Single and paired changes in a minibinder against a bacterial transcriptional repressor

The target was a transcriptional repressor from the bacterial candidate phyla, or possibly one domain of it: MMIGGSMRDRVQGFVAQCRAAGLAVTPQRLAIFRHLAATDSHPSAEELHATVRRELPTLSLATVYKTLDTLATVGAVRPVSRLGARGRWDANVTSHHHLVCTVCGRVTDVAEPRLDAAARPAAALAARHGFTVAGHAIEIFGRCAACRGRQARGRSTTARGERGPWLRCTGSSGPSVG

The starting design was a minibinder of 63 residues: GPEEKLFKAFPSEKDFKRFLREAYRDIGFSKEELIKMMAEMNDNDVSPEMLEAIEKIADEVAK

In silico complex, binder last:
Amino acid sequence: MMIGGSMRDRVQGFVAQCRAAGLAVTPQRLAIFRHLAATDSHPSAEELHATVRRELPTLSLATVYKTLDTLATVGAVRPVSRLGARGRWDANVTSHHHLVCTVCGRVTDVAEPRLDAAARPAAALAARHGFTVAGHAIEIFGRCAACRGRQARGRSTTARGERGPWLRCTGSSGPSVG
Amino acid sequence: GPEEKLFKAFPSEKDFKRFLREAYRDIGFSKEELIKMMAEMNDNDVSPEMLEAIEKIADEVAK
Repeated sequence: MMIGGSMRDRVQGFVAQCRAAGLAVTPQRLAIFRHLAATDSHPSAEELHATVRRELPTLSLATVYKTLDTLATVGAVRPVSRLGARGRWDANVTSHHHLVCTVCGRVTDVAEPRLDAAARPAAALAARHGFTVAGHAIEIFGRCAACRGRQARGRSTTARGERGPWLRCTGSSGPSVG
Repeated sequence: GPEEKLFKAFPSEKDFKRFLREAYRDIGFSKEELIKMMAEMNDNDVSPEMLEAIEKIADEVAK
């Protein structure tokens, strides 16, 4: 049994937002939004797809990507940092900040009013350039406690010198690297 | 038939109708909004036969 008051309000806001943009609320769009809004884990499209498939078993991953892009265009969701191999997604489009682990990709929410205030000059500058400002986010990139501890306890990045850009210079395969 | 496209992503027509009933009762969609949702699932490529099927489903869901 899910507590639905806050979720109902969020879905109704989503519906109104879609209507204002002329975007139909299809079952796929509604299901993807609901599942994304129900979590603070900032899932990737792949993780979200795995969750939504329980309700929509034949939903393709391509449809999830397409849907997320469409919902982002109307401002109903937003990407969290594209650092790393997979983009992550958030249905909380209000201004808030993230700590992003560069090793595992974990995104942690940070709510700090003073950090919001520090971001105002940048938002004001954007508005002077004719932007209709929709929000802001500050992302801090690093290693989470789990990944820092794992690397500190015995994970090695090399087996002694296997990492080295100079090892490729003898092959001459990239003088025209763009 | 033509309505098979509507519930392609769902386990069954029954599960699709349950989804629509939840939208109608729990979220507050109108019958007109359900019809619009189903039409948009076909990129608005809706034959008269498909529109009739959509309207039947919406009537059934709204009781």

The site on the target combined nonpolar helix residues (V11, V15, P27 and L30) with loops carrying A24 to T26 and L56 to T58, and it included the charged R19 and E55. Binder residues F10, F19, I27, F29, M37 and M41 supplied much of the nonpolar contact. All structures and binding outcomes here were computed, and only experiments could confirm them. Each candidate was made from, and compared with, the best design so far, called the baseline.

The first candidate, K8H, was less likely to bind, by the model. K8, in the binder's first helix, had made a backbone hydrogen bond to target T58, and with histidine there the binder could not be placed reliably. A backbone bond does not require a particular side chain, so that contact did not explain the loss.

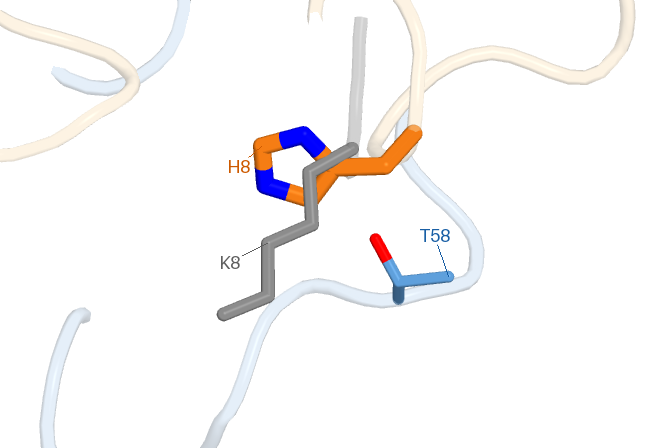
K8H is shown near target T58, with the old side chain in gray, the new one in orange and the target in blue. Each close-up shows one of several predicted models, with close polar atoms joined by dashes; the text follows the consensus of the predictions, so the two can differ.

Pairing F19R with M37Q made predicted binding less likely. F19, in the second helix, had rested against target P27, L30 and E55, while M37, in the third, had covered target V25, T26 and P27. No dependable complex emerged. Both changes put polar groups against a largely nonpolar patch, a plausible cost that could not be assigned to either alone.

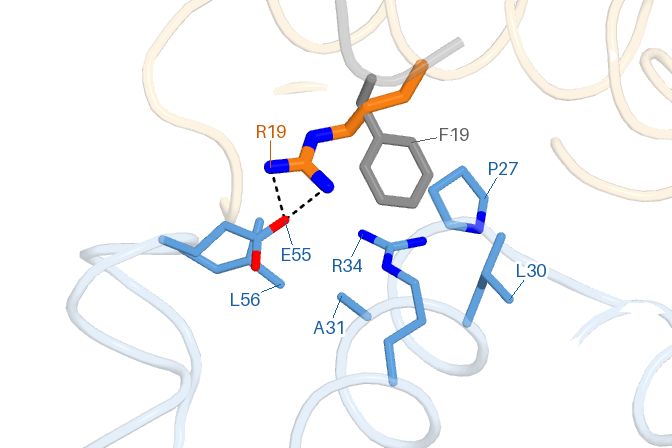
F19R is shown with target P27, L30, A31, R34, E55 and L56.

M37E on its own lowered the modelled likelihood of binding. Methionine had lain across target V25 to P27, whereas glutamate left the binder's position uncertain. Burying a carboxylate strips away its water, and this stretch probably offered too little in return.

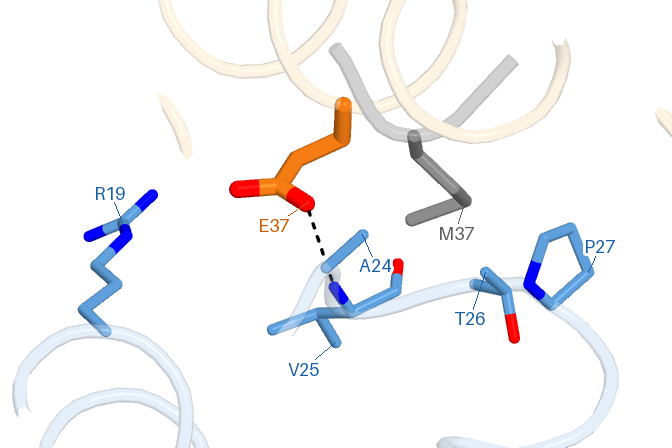
M37E is shown with target R19 and A24 to P27.

With D26E, the model judged the binder more likely to bind. D26, in the second helix, had only grazed target R8, and the longer glutamate brushed both R8 and Q12 of the target. Elsewhere, binder E40 gained a salt bridge to target R29. Extra reach with the same charge may have helped, although such light contacts did not establish a cause. This candidate became the baseline.

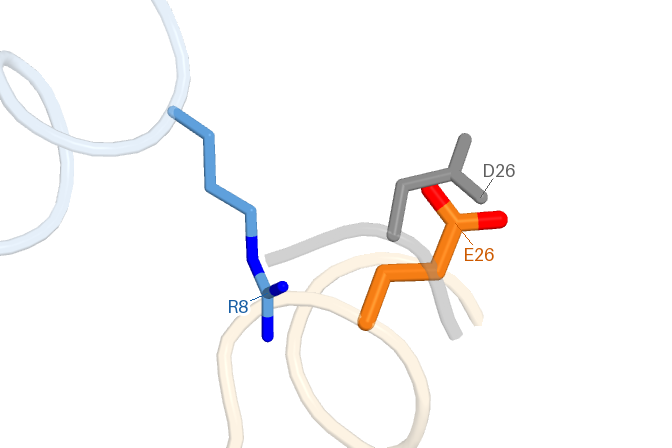
D26E is shown beside target R8.

The candidate carrying K36M and M37W was predicted to be less likely to bind. K36 had leaned on target A24, next to the contact between binder M37 and target V25 to P27, and the new pair gave no trustworthy arrangement. The rigid tryptophan may have been too bulky, but losing the lysine's charge could also have mattered.

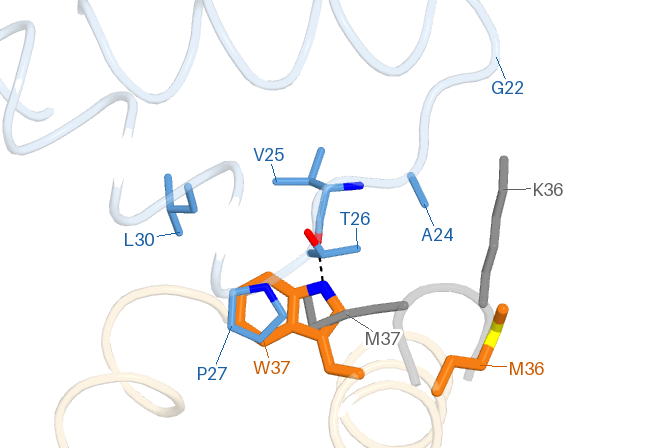
M37W and K36M are shown with target G22, A24 to P27 and L30.

E33Q made binding far less likely in the model. E33, in the third helix, had formed a salt bridge with target R19, and the altered binder had no well-defined position. Glutamine is nearly the same size as glutamate but neutral, which pointed to the negative charge as the important feature.

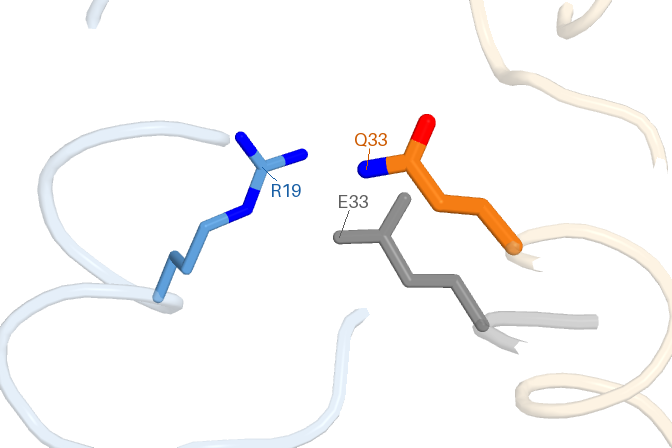
E33Q is shown beside target R19.

When E22V was combined with E40P, the computed chance of binding fell. E22 had paired with target R34, while E40 had paired with target R29 and touched target A24 and T26. The new complex was too uncertain to interpret. Two complementary charges had been removed, and proline could also have distorted the third helix because it lacks a backbone amide hydrogen.

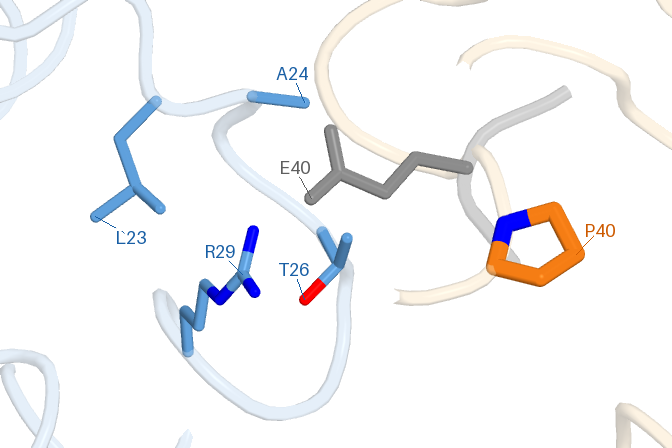
E40P is shown with target L23, A24, T26 and R29, with the candidate overlaid on the baseline's pose.

M37G together with E40Q left the binder less likely to bind, by the model. Glycine removed the side chain that had covered target V25 to P27, and glutamine removed the charge facing target R29. No convincing placement was found. Either loss, or glycine's tendency to loosen a helix, could have been responsible.

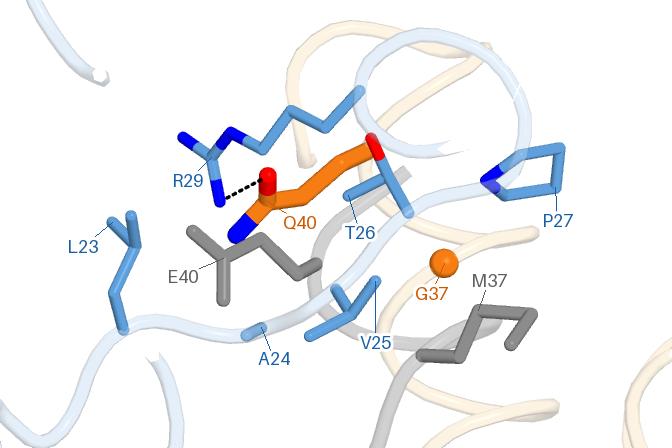
E40Q and M37G are shown with target L23 to P27 and R29.

K8Q and F29L together made predicted binding far more likely. Q8 kept the backbone hydrogen bond to target T58, and L29, in the loop after the second helix, sat against target V15 and V25 as phenylalanine had. Binder K36 gained a hydrogen bond to the backbone of target G22. The smaller leucine may have let the neighboring helix settle better, but the two changes were not tested separately. Both joined D26E in the baseline.

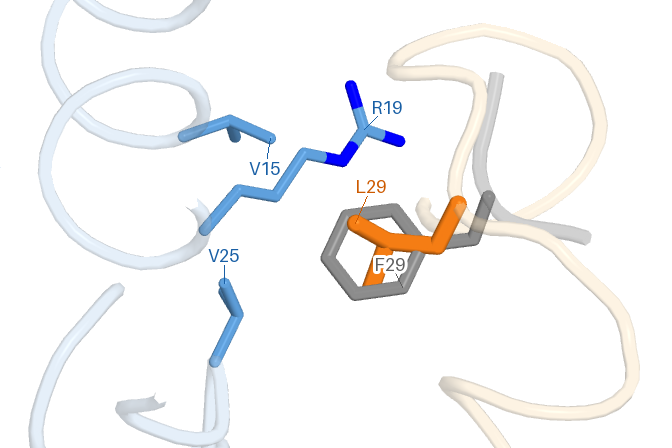
F29L is shown with target V15, R19 and V25.

The model rated F19I with S30E far less likely to bind. F19 had pressed against target P27 and L30, whereas S30, in a binder loop, had only skimmed target R19. The candidate could not be positioned with confidence. A shorter, branched isoleucine may have failed to fill the space left by the ring, although an effect of S30E could not be excluded.

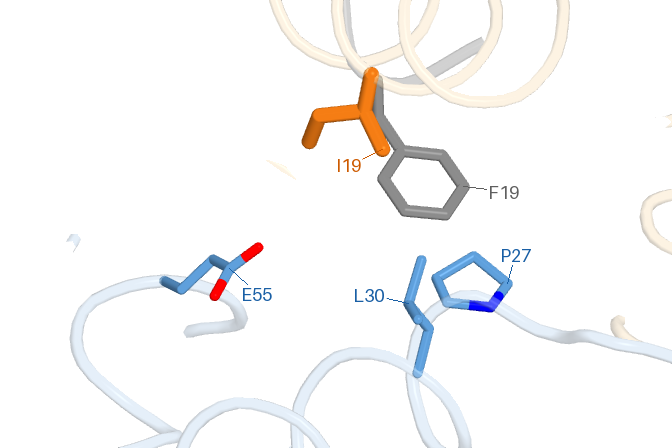
F19I is shown with target P27, L30 and E55, with the candidate overlaid on the baseline's pose.

F10K sharply reduced the predicted likelihood of binding. From the loop after the first helix, F10 had spanned target P27 and L56, and lysine yielded no reliable complex. A flexible, charged side chain was probably a poor substitute for an aromatic ring between these nonpolar residues.

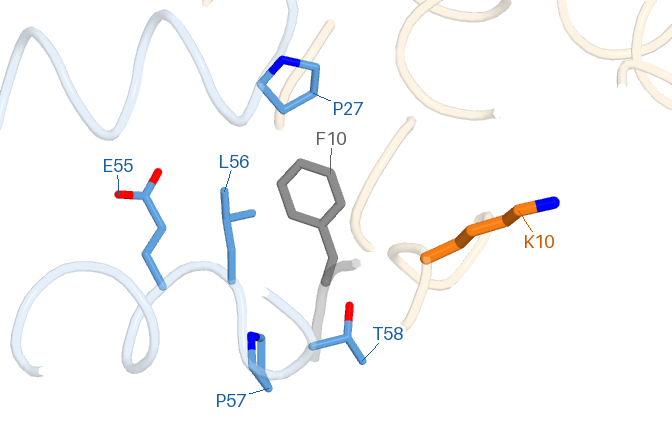
F10K is shown with target P27 and E55 to T58, with the candidate overlaid on the baseline's pose.

E33Q, repeated on the newer baseline, was again far less likely to bind in the model. The charge that had paired with target R19 was gone, and the binder's placement became uncertain. The gain from K8Q and F29L had apparently not made this salt bridge dispensable.

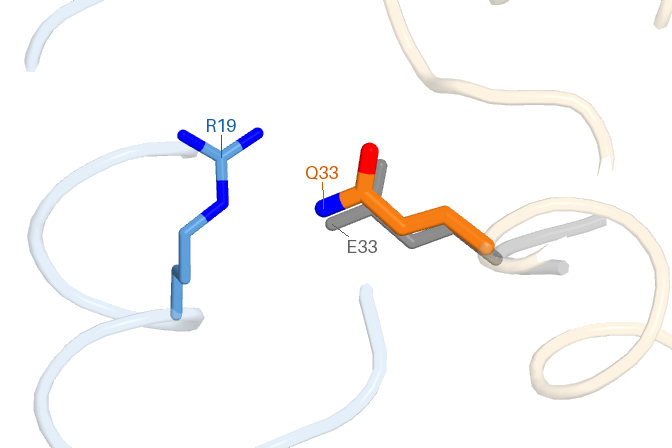
E33Q is shown with target R19.

Combining E22W with the reversal L29F made modelled binding less likely. W22 traded the salt bridge to target R34 for packing against target V11, L30 and R34, while F29 met target V15 and L30 instead of V15 and V25. Three hydrogen bonds disappeared: binder Q8 to target T58, binder G28 to target R19, and binder K36 to target G22. The added nonpolar contact seemingly did not repay these polar losses.

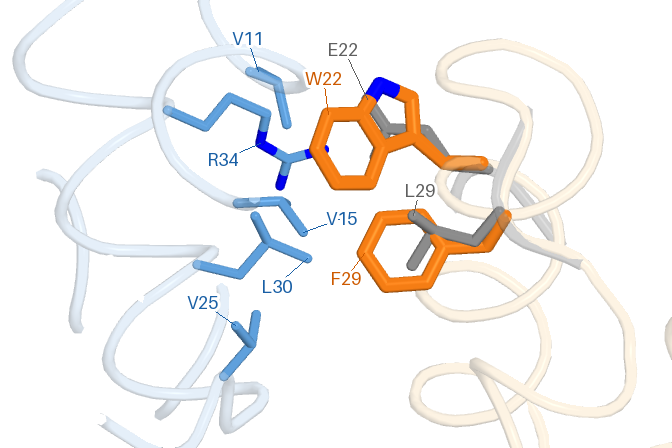
L29F and E22W are shown with target V11, V15, V25, L30 and R34, with the baseline overlaid on the new pose.

For A23L with L29F, the computed chance of binding dropped steeply. A23, in the second helix, had made no consistent contact, and leucine there scarcely reached target L30. F29 lay against target V11, away from V15 and V25. Hydrogen bonds from binder I27, G28 and K36 to target Q12, R19 and G22, respectively, were lost. The added bulk may have displaced the binder's loop, but neither change could be singled out.

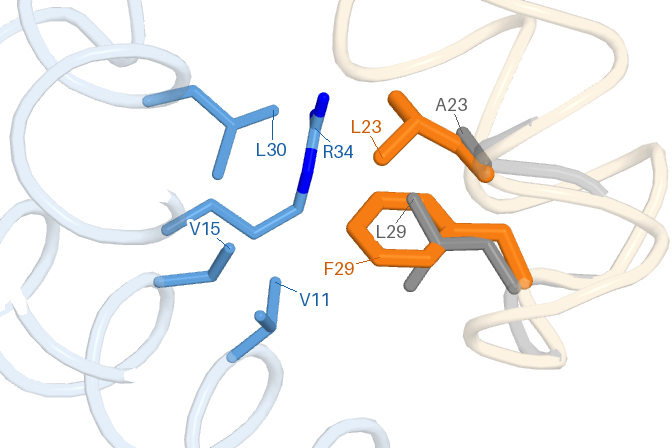
L29F and A23L are shown with target V11, V15, L30 and R34, with the baseline overlaid on the new pose.

A candidate with A9Q and K36R was more likely to bind, by the model. In the baseline, A9 of the first helix had made only glancing contact with target E55 to T58, whereas Q9 formed a hydrogen bond to target Q28. R36 preserved lysine's hydrogen bond to the target G22 backbone and its contact with target A24, while binder Q8 lost its bond to target T58. Glutamine's longer polar reach offered a plausible explanation, though arginine may also have contributed. Both changes were kept.

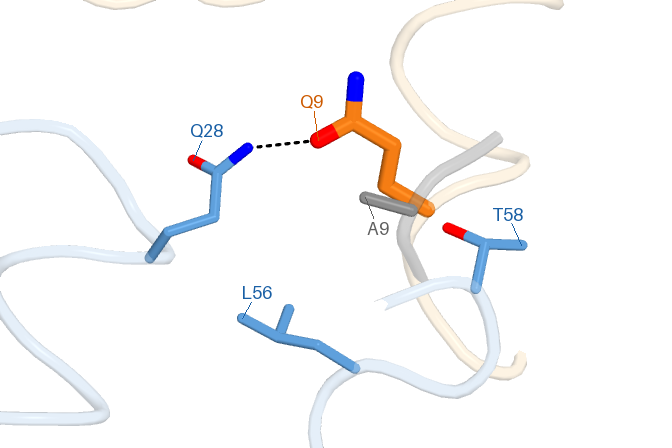
A9Q is shown with target Q28, L56 and T58.

That candidate was the best overall, carrying K8Q, A9Q, D26E, F29L and K36R, and it was predicted to be far more likely to bind than the starting design. Its sequence was: GPEEKLFQQFPSEKDFKRFLREAYREIGLSKEELIRMMAEMNDNDVSPEMLEAIEKIADEVAK

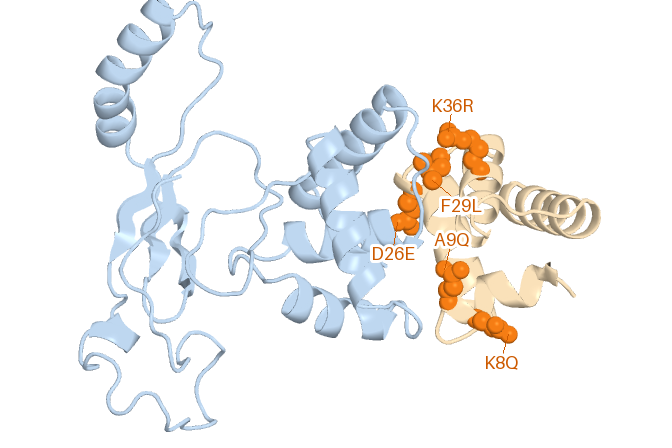
The whole final complex is shown with the target in pale blue, the binder in pale orange and the side chains that differ from the start as orange spheres.

Against this target, the predictions favored a nonpolar center around target P27, formed by binder F10, F19, M37 and M41, with I27 and L29 covering target V11, V15 and V25. Single changes argued against lysine at binder position 10 and glutamate at 37. Support for phenylalanine at 19 and leucine at 29 came only from paired changes, and I27 and M41 were never varied.

Around that center, the model favored acidic side chains facing the target's arginines: binder E33 with R19 most clearly, and also binder E22 with R34 and binder E40 with R29. It preferred glutamate to aspartate at binder position 26, and the best design used the long polar side chains of Q9 and R36 to reach target Q28 and G22. The changes to avoid, by these predictions, were charging the nonpolar center, neutralizing E33 and, less certainly, adding bulk at positions 22, 23 and 29 or putting glycine or proline in the third helix.